# Substitutions in an antibody Fv against the CS1 fimbrial major subunit

The target was the CS1 type fimbrial major subunit from Gammaproteobacteria, possibly a single domain of it. Its site combined a patch of strands with neighbouring loops and helical residues, offering both hydrophobic and charged side chains.

Target sequence: MIKQWAIAASLGAATLMSSQVFAAREEHEFEISVNIPTLAFYVIPAETDWIHREQRLPWNPHTSTLGGLRKYFDVKHDTSAIEARLESEPYISNGNDAENIYLRVSFNGQELSHDTQPRQVVSAQDAMTGSRVRLDIEPTVPSGGYKPGNFYGNVLLVFSAAAP

Starting Fv: VH: EVKLEESGGGLVQAGGSMKLSCVASGFIFKNYLMNWVRQSPEKGLEWVAEIATKSQDYATHYAESVKGRFSISRDDSRSTVYLQMNNLRAEDTGIYYCTRQDYALFLALAYWGQGTSVTVSS VL: DIVLTQSPASLAVSPGQRATISCRPSESLDDILSLLFNWFQQKPGQPPKLLIYAASNLASGVPARFTGSGSGTDFSLNIHPMEEDDIAMYFCQQRYNLRRTFGGGTKLEIK

Modelled complex:
């Protein structure tokens, strides 16, 4: 099976060169990945039907705007605060880097980064009690607006216990 | 000791309304998601509703069979969860249990009250 | 919603013997969903009592003669040795997409 990312980028470029193919719709898809849970430390989706599927940001053709995505997680750590970071810069691409759509990723109201130390997203007290918290993924409007095509990417979240 | 005590059940005509209460003690109520589960001889155990904590904007979720008719709410200052039941049907008859959802037990419904009986007559 | 099918509906077991109750979800439960799978015991006139959580872990105060196991489409509750105190209804329960469903129950009696 050819990787979906590479196939999607090729199809997007081909679609832009054929006017009949471009009459349909634009796709803004990505995959979300998280750590494997244990009894002592877990971050699991509260709604469990989406974790195995690609995520789609809603496109509104009437307003030419791209919406965000909101997912809830149940989190627990027996003893420590929970920290999070991104493994890489979060964006979706149509194959043209100049047209990338960058994503703002927040967990429990804390914006995450790929280029800094992990951020505390759940206090030790709340993690020890257990909490339901929200993941927010919002597109950043590119300079010059959104361009046509099919956009694909990955959002990899890494959760860890705060160091003692 | 964790205690959950339901009240407010009784006999009601079909199409009527009823509000159940569950008073909690022995734990920090505001930190826990709370649920209602009902039981009848015909349908067995049936999950009804969940309400999250203040930090999750008191988000609510319902079984399809009660959606639009039932409303779960909570008052953290009184350590109480409520179930408002409207447009009651015969199939809503049963024992209604209030339960605490425990993160330490992988979100299991670990503690249950004794239940309050609801009978919906036709 | 995921339908849980328990079997048998009724079971009679001699004291000291092994009781086995099966629960089959209508869809295969992945690793996360299996951790959200539970067993409950209910004696007459009492509310359900959590017996097993996360498929195989004993709730507080539950004797070691109870064993939960399984994954995917096959979960089981094993009681060995069977004691008279274990006469009850037993229910499996799963959580999917914030919704919970229970099995139809298994009545366990002394043979």
């Amino acid at each position: 099976m050819i990787k979906q990312w590479a196939i999607a980028a090729s199809l997007g470029a081909a679609t832009l060169m054929s006017s009949q193919v471009f009459a349909a719709r634009e796709e803004h898809e990505f995959e979300i990945s998280v750590n494997i849970p244990t009894l002592a430390f877990y971050v699991i989706p509260a709604e469990t039907d989406w974790i195995h599927r690609e995520q789609r940001l809603p496109w509104n053709p009437h307003t030419s705007t791209l919406g965000g995505l909101r997912k809830y997680f149940d989190v627990k750590h027996d003893t420590s605060a929970i920290e999070a970071r991104l493994e890489s810069e979060p964006y979706i691409s149509n194959g043209n880097d100049a047209e990338n759509i960058y994503l703002r990723v927040s967990f429990n109201g804390q914006e995450l980064s790929h280029d800094t130390q992990p951020r505390q997203v759940v206090s030790a007290q709340d993690a020890m009690t257990g909490s339901r918290v929200r993941l927010d993924i919002e597109p950043t409007v590119p300079s010059g607006g959104y361009k046509p095509g099919n956009f694909y990417g990955n959002v990899l979240l890494v959760f860890s216990a705060a160091a003692p | 000791e964790v205690k959950l005590e339901e009240s407010g059940g009784g006999l009601v005509q079909a199409g009527g309304s009823m509000k159940l209460s569950c008073v909690a003690s022995g734990f920090i109520f505001k930190n826990y998601l709370m649920n209602w589960v009902r039981q009848s001889p015909e349908k067995g155990l049936e999950w009804v509703a969940e309400i999250a904590t203040k930090s999750q904007d008191y988000a609510t979720h319902y079984a399809e069979s009660v959606k639009g008719r039932f409303s779960i709410s909570r008052d953290d200052s009184r350590s109480t969860v409520y179930l408002q039941m409207n447009n009651l049907r015969a199939e809503d008859t049963g024992i209604y249990y209030c339960t605490r959802q425990d993160y330490a037990l992988f979100l299991a419904l670990a503690y249950w009250g004794q239940g309050t009986s609801v009978t919906v007559s036709s | 919603d995921i339908v849980l099918t328990q079997s048998p509906a009724s079971l009679a077991v001699s004291p000291g013997q092994r009781a086995t109750i099966s629960c089959r979800p209508s869809e295969s439960l992945d690793d996360i969903l299996s951790l959200l799978f539970n067993w409950f015991q209910q004696k007459p006139g009492q509310p359900p009592k959590l017996l097993i959580y996360a498929a195989s872990n004993l709730a507080s105060g539950v004797p070691a003669r109870f064993t939960g196991s399984g994954s995917g489409t096959d979960f089981s509750l094993n009681i060995h040795p069977m004691e008279e105190d274990d006469i009850a209804m037993y229910f499996c329960q799963q959580r999917y997409n914030l919704r919970r469903t229970f099995g139809g129950g298994t009545k366990l009696e002394i043979k």

All structures were computer models, and every effect on binding was predicted from them rather than measured. Numbering is sequential along each chain. H: and L: mark the antibody's heavy and light chains, and residues without a prefix belong to the target.

In the starting model, CDR-H3 lay against Leu39, Tyr42 and Asp74, while CDR-H2 reached Arg132. The light chain covered Ile44 and the acidic loop from Ala46 to Asp49. Each round was compared with the parent sequence, meaning the best design up to that point.

## Round 1

H:Gln56→Glu/L:Ile32→Phe gave a large predicted loss of affinity. In the parent sequence, H:Gln56 in CDR-H2 rested against Arg132, and L:Ile32 in CDR-L1 against Ile44. The variant could not be placed reliably on the target, so its contacts offered no explanation and neither substitution could be singled out. Both were dropped.

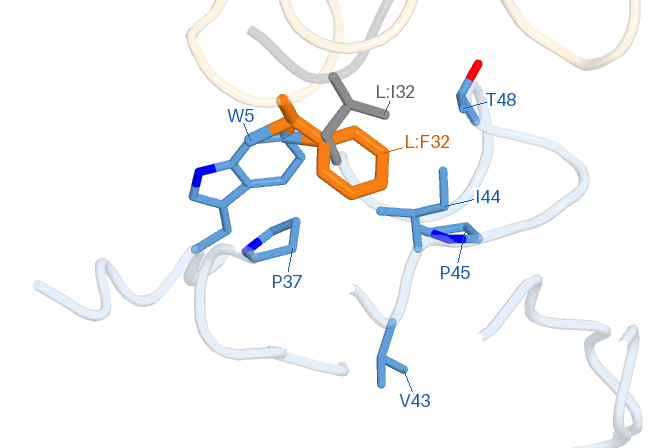
L:Ile32→Phe near Pro37, Ile44, Pro45 and Thr48, with the old side chain gray, the new one orange and target residues blue. Throughout, dashed lines are the polar contacts of just the one model drawn; the text counts only contacts that most of the models share.

## Round 2

Predicted affinity was far lower with H:Tyr103→Gly/L:Asp30→Ser. H:Tyr103 in CDR-H3 had nestled among Asp74, Lys76, Gly130 and Ser131, hydrogen bonding to Asp74, to the Arg132 backbone and, through its own backbone, to Tyr42. L:Asp30 in CDR-L1 had hydrogen bonded to His52. No dependable binding mode emerged, plausibly in part because glycine left the ring's space empty. The parent sequence was kept.

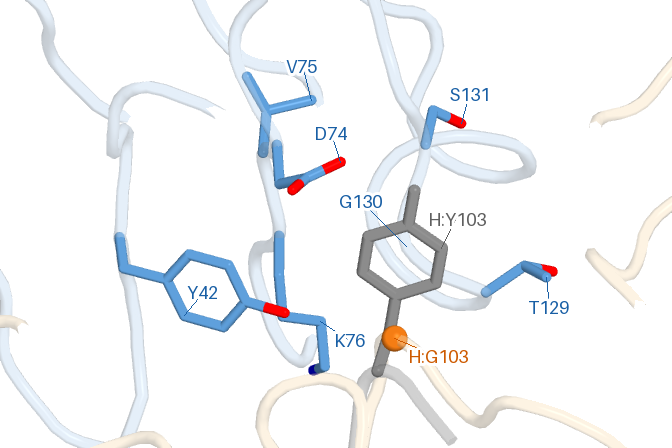
H:Tyr103→Gly among Tyr42, Asp74, Lys76, Gly130 and Ser131.

## Round 3

H:Tyr103→Ser/L:Arg95→Leu was expected to reduce affinity greatly, and was discarded. The modelled complex was too uncertain to read. Serine retained a hydroxyl but probably lacked the reach and bulk of tyrosine, while leucine could not replace the salt bridge from L:Arg95 in CDR-L3 to Asp74. Either change could have contributed.

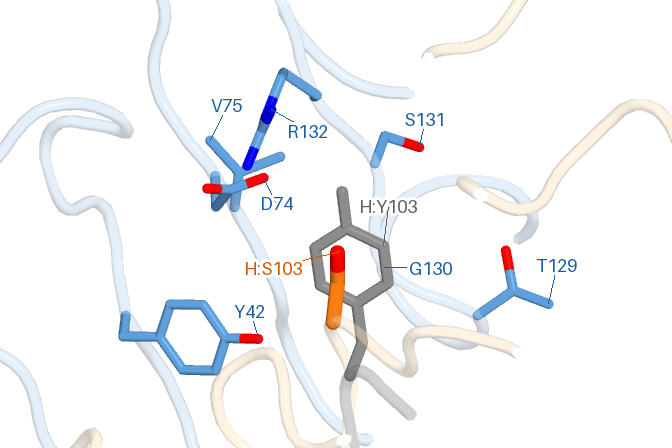
H:Tyr103→Ser with Tyr42, Asp74, Ser131 and Arg132.

## Round 4

L:Leu33→Phe/L:Leu98→Glu brought a predicted loss. In CDR-L1, phenylalanine met Thr48 as leucine had. In CDR-L3, L:Leu98 had covered Ala46 and Glu47, whereas glutamate gave up Ala46 and put its negative charge beside Glu47, suggesting repulsion. L:Asn97 also lost a hydrogen bond to the Thr48 backbone. New contacts, including a hydrogen bond from H:His61 to Glu47, apparently did not compensate, and the parent sequence stood.

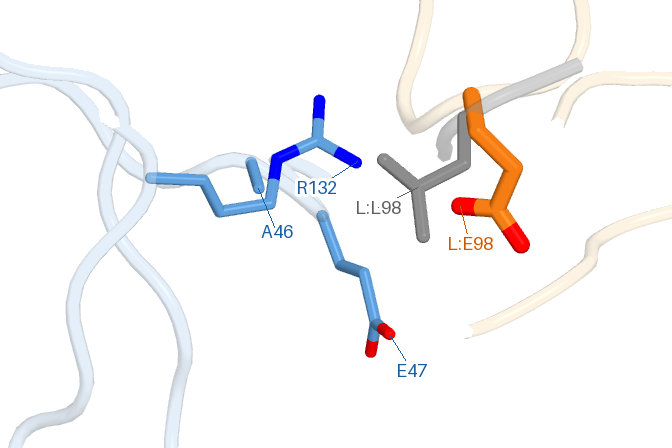
L:Leu98→Glu beside Ala46, Glu47 and Arg132.

## Round 5

H:Gln101→Arg/L:Leu98→Tyr produced a predicted gain and became the parent sequence. H:Gln101 in CDR-H3 had only grazed Arg132, but arginine formed a salt bridge with Asp74, despite lying near the positive Arg132. L:Tyr98 preserved the contacts with Ala46 and Glu47, and L:Asn97 added a hydrogen bond to Thr48.

The salt bridges from H:Glu50 to Arg132 and from L:Arg95 to Asp74 disappeared. Asp74 may have found a better-placed partner, although the tyrosine's contribution could not be separated.

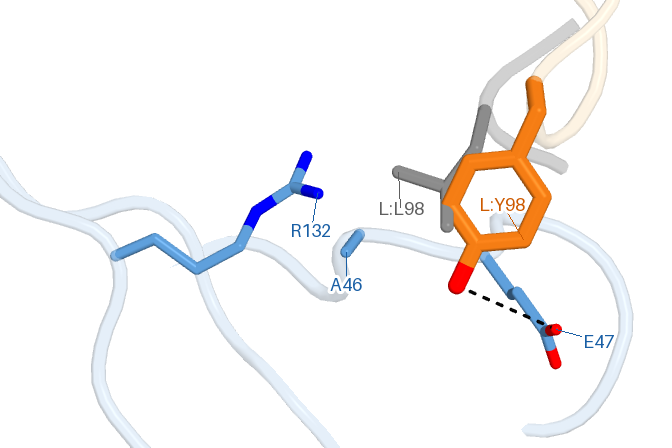
L:Leu98→Tyr beside Ala46, Glu47 and Arg132.

## Round 6

With H:Gln56→Phe/H:Tyr103→Asn, predicted affinity was much lower, and the pair was set aside. H:Gln56 had by now been touching Tyr72 and hydrogen bonding to Arg132. The variant had no trustworthy placement. By inference, phenylalanine sacrificed that hydrogen bond, and asparagine was too short to span the surface that tyrosine had covered.

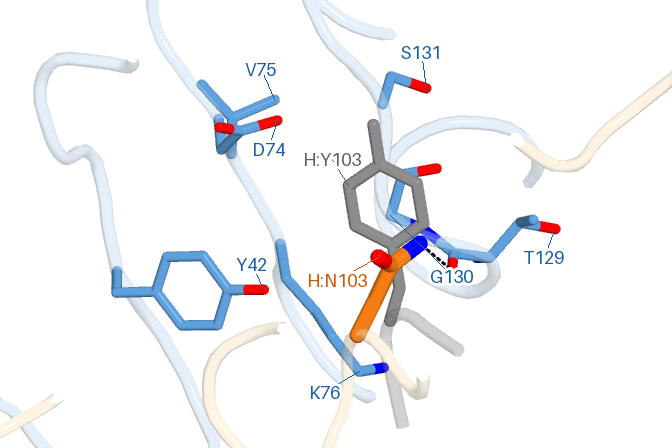
H:Tyr103→Asn among Tyr42, Asp74, Lys76, Gly130 and Ser131.

## Round 7

H:Arg101→Tyr/L:Arg95→Leu led to a large predicted loss. Neither new side chain held a lasting contact, so the salt bridge from H:Arg101 to Asp74 and the hydrogen bond from L:Arg95 to the Ala46 backbone were both gone. H:Phe106 traded Ile44 for Thr38. Removing positive charge near Arg132 seemed a poor exchange for those polar bonds, and the parent sequence was retained.

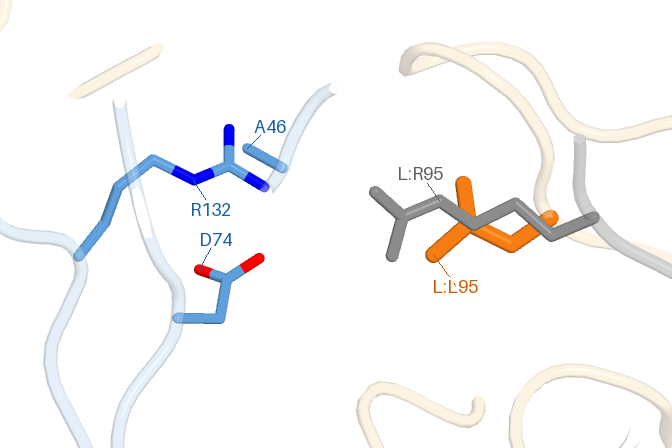
L:Arg95→Leu near Ala46, Asp74 and Arg132.

## Round 8

L:Ile32→Leu/L:Tyr96→Ser was expected to enhance affinity, and both substitutions were carried forward. In the parent sequence, L:Ile32 only skimmed Pro37 and Thr48, whereas leucine settled against Ile44, Pro45 and Thr48. In CDR-L3, serine gave up the tyrosine's contact with Asp49 and just brushed Thr48. Leucine's branching farther from the backbone may have suited this largely nonpolar patch, though it was not tested alone.

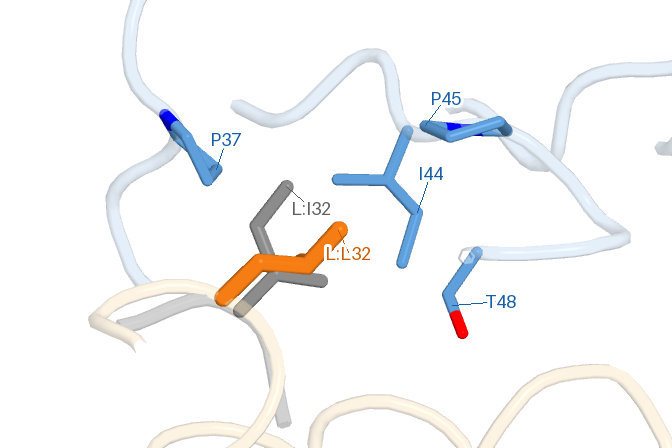
L:Ile32→Leu with Pro37, Ile44, Pro45 and Thr48.

## Round 9

Predicted affinity fell sharply with H:Arg101→Phe/L:Leu33→Pro. Phenylalanine lost the Asp74 salt bridge and scarcely reached Arg132, while proline kept only a trace of leucine's contact with Thr48. H:Leu107 also came away from Tyr42 and Ile44. H:Glu50 regained its salt bridge to Arg132, but the losses in CDR-H3 and CDR-L1 probably outweighed it. Neither substitution was kept.

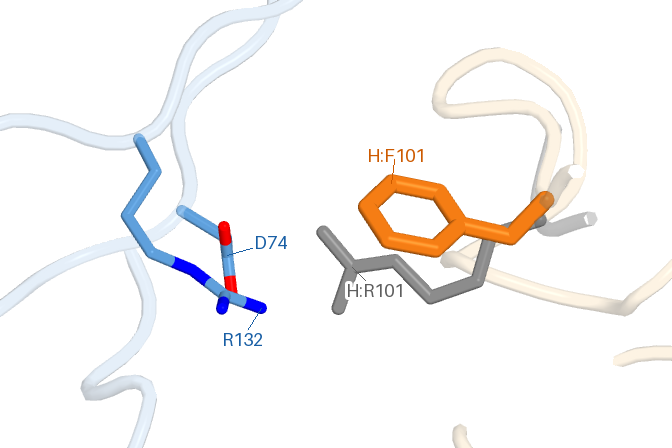
H:Arg101→Phe next to Asp74 and Arg132.

## Round 10

H:Gln56→Leu/L:Tyr98→Lys was expected to reduce affinity substantially, leaving the parent sequence unchanged. Leucine still lay against Tyr72 and Arg132 but could not hydrogen bond to the arginine. Lysine, although opposite in charge to Glu47, made no persistent contact where tyrosine had rested on that residue, and L:Asn97 lost hydrogen bonds to Thr48. Restored salt bridges from H:Glu50 and L:Arg95 apparently could not offset these changes.

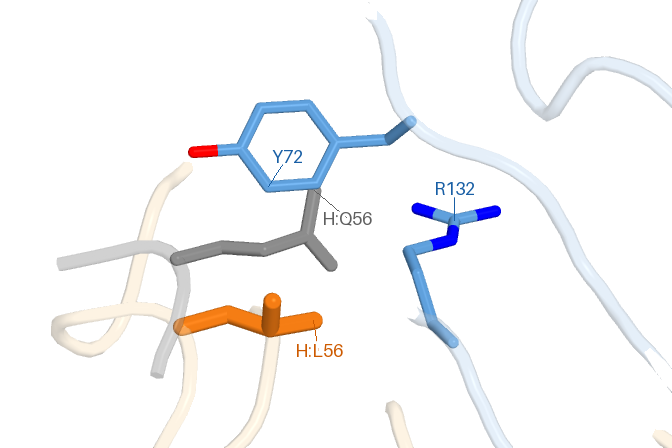
H:Gln56→Leu beside Tyr72 and Arg132.

## Round 11

For H:Gln56→Ile/H:Ala104→Glu, predicted affinity was lower, and the variant was dropped. Isoleucine maintained contact with Tyr72 and Arg132 without the hydrogen bond. In CDR-H3, glutamate remained as marginal to Lys76 as alanine had been, forming no salt bridge. The missing hydrogen bond or the unpaired charge could have accounted for the result.

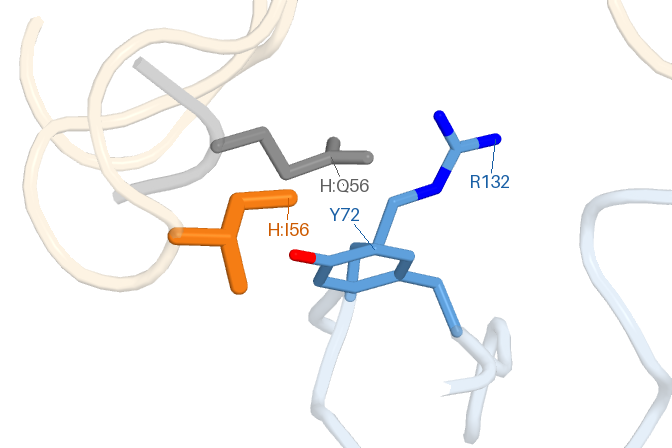
H:Gln56→Ile beside Tyr72 and Arg132.

## Round 12

Predicted affinity was higher with H:Ser55→Val/H:Gln56→Glu, which became the parent sequence. In CDR-H2, valine leaned on the Tyr72 ring that serine had hardly reached. Glutamate kept the glutamine's packing and turned its hydrogen bond with Arg132 into a salt bridge. Both changes plausibly helped. The same glutamate had appeared in round 1, which suggested that the predicted loss there arose from L:Phe32 or from the different surrounding sequence.

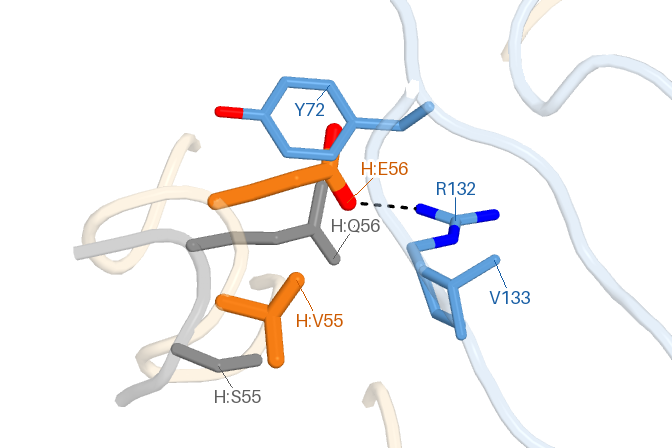
H:Ser55→Val/H:Gln56→Glu with Tyr72, Arg132 and Val133.

## Round 13

H:Arg101→Asp/L:Leu35→Val resulted in a large predicted loss and was not adopted. Aspartate made no stable contact, and Asp74, the arginine's former partner, may have repelled it. In CDR-L1, valine sat against Pro37, which leucine had only grazed. The Fv shifted on the target, however, separating H:Val55 from Tyr72 and H:Phe106 from Ile44, and costing H:Glu56 its packing against Arg132.

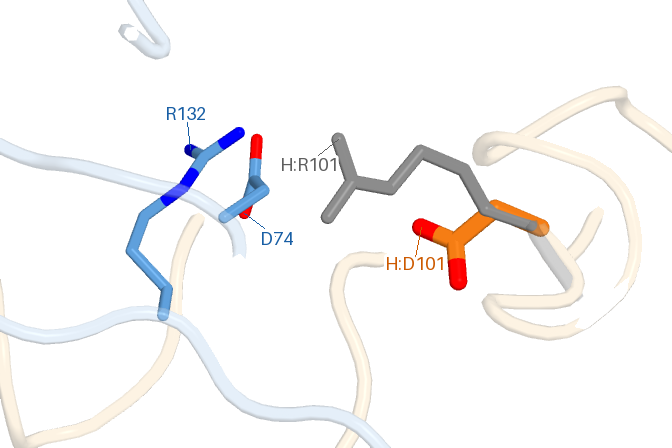
H:Arg101→Asp next to Asp74 and Arg132.

## Round 14

H:Leu107→Val/L:Asp30→His left predicted affinity essentially unchanged. The shorter valine in CDR-H3 retained Asp74 but no longer reached Tyr42 or Ile44, and H:Tyr103 lost its hydrogen bond to Asp74. Histidine lay against His52 and hydrogen bonded to it, where the parent's aspartate made only faint contact. The effects may have cancelled, and the parent sequence stayed.

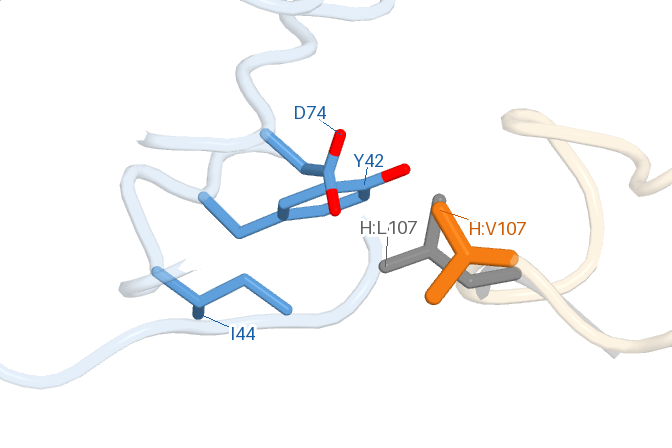
H:Leu107→Val near Tyr42, Ile44 and Asp74.

## Round 15

H:Glu56→Met/H:Phe106→Leu was expected to reduce affinity. Methionine stayed against Tyr72 and Arg132 but lacked the charge for a salt bridge. In CDR-H3, leucine covered Leu39 and Tyr42 but missed Ile44, which the phenylalanine ring had reached. New light-chain contacts with Pro37 and Leu39 seemed insufficient to make up the difference, and the pair was discarded.

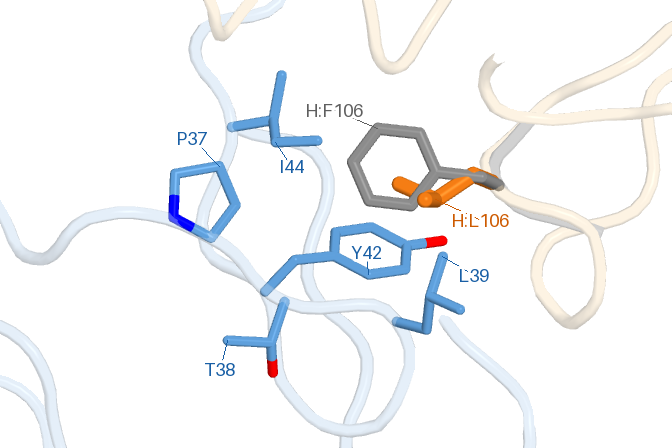
H:Phe106→Leu with Pro37, Thr38, Leu39, Tyr42 and Ile44.

## The final design

The best design was the one from round 12, with far higher predicted affinity than the starting Fv. It carried H:Ser55→Val/H:Gln56→Glu/H:Gln101→Arg in the heavy chain and L:Ile32→Leu/L:Tyr96→Ser/L:Leu98→Tyr in the light chain.

Final Fv: VH: EVKLEESGGGLVQAGGSMKLSCVASGFIFKNYLMNWVRQSPEKGLEWVAEIATKVEDYATHYAESVKGRFSISRDDSRSTVYLQMNNLRAEDTGIYYCTRRDYALFLALAYWGQGTSVTVSS VL: DIVLTQSPASLAVSPGQRATISCRPSESLDDLLSLLFNWFQQKPGQPPKLLIYAASNLASGVPARFTGSGSGTDFSLNIHPMEEDDIAMYFCQQRSNYRRTFGGGTKLEIK

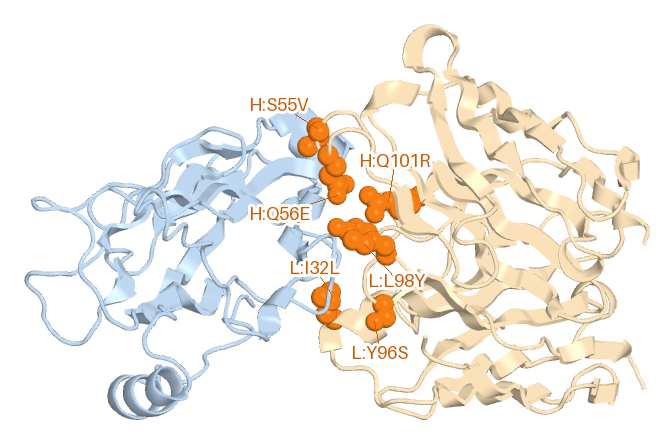
The final complex, with the target pale blue, the binder pale orange and side chains that differ from the start as orange spheres.

## What the predictions favored

The predictions favored an oppositely charged partner for both Asp74 and Arg132, supplied by H:Arg101 and H:Glu56. Beside them, H:Tyr103 provided a large ring together with hydrogen bonds. Nonpolar side chains were preferred around this centre, with H:Val55 on Tyr72 and with H:Phe106, H:Leu107 and L:Leu32 across the strip formed by Leu39, Tyr42, Ile44 and Pro45. Along the acidic loop, the favored arrangement had hydrogen bonds from L:Arg95 and L:Asn97, flanked by the uncharged L:Leu33 and L:Tyr98.

The predictions weighed against smaller residues in place of H:Tyr103, aromatic or acidic replacements for H:Arg101, hydrophobic residues at H:56, leucine at L:95, and either charge at L:98. Substitutions always came in pairs, so these preferences were inferences, best supported where several variants at one position agreed.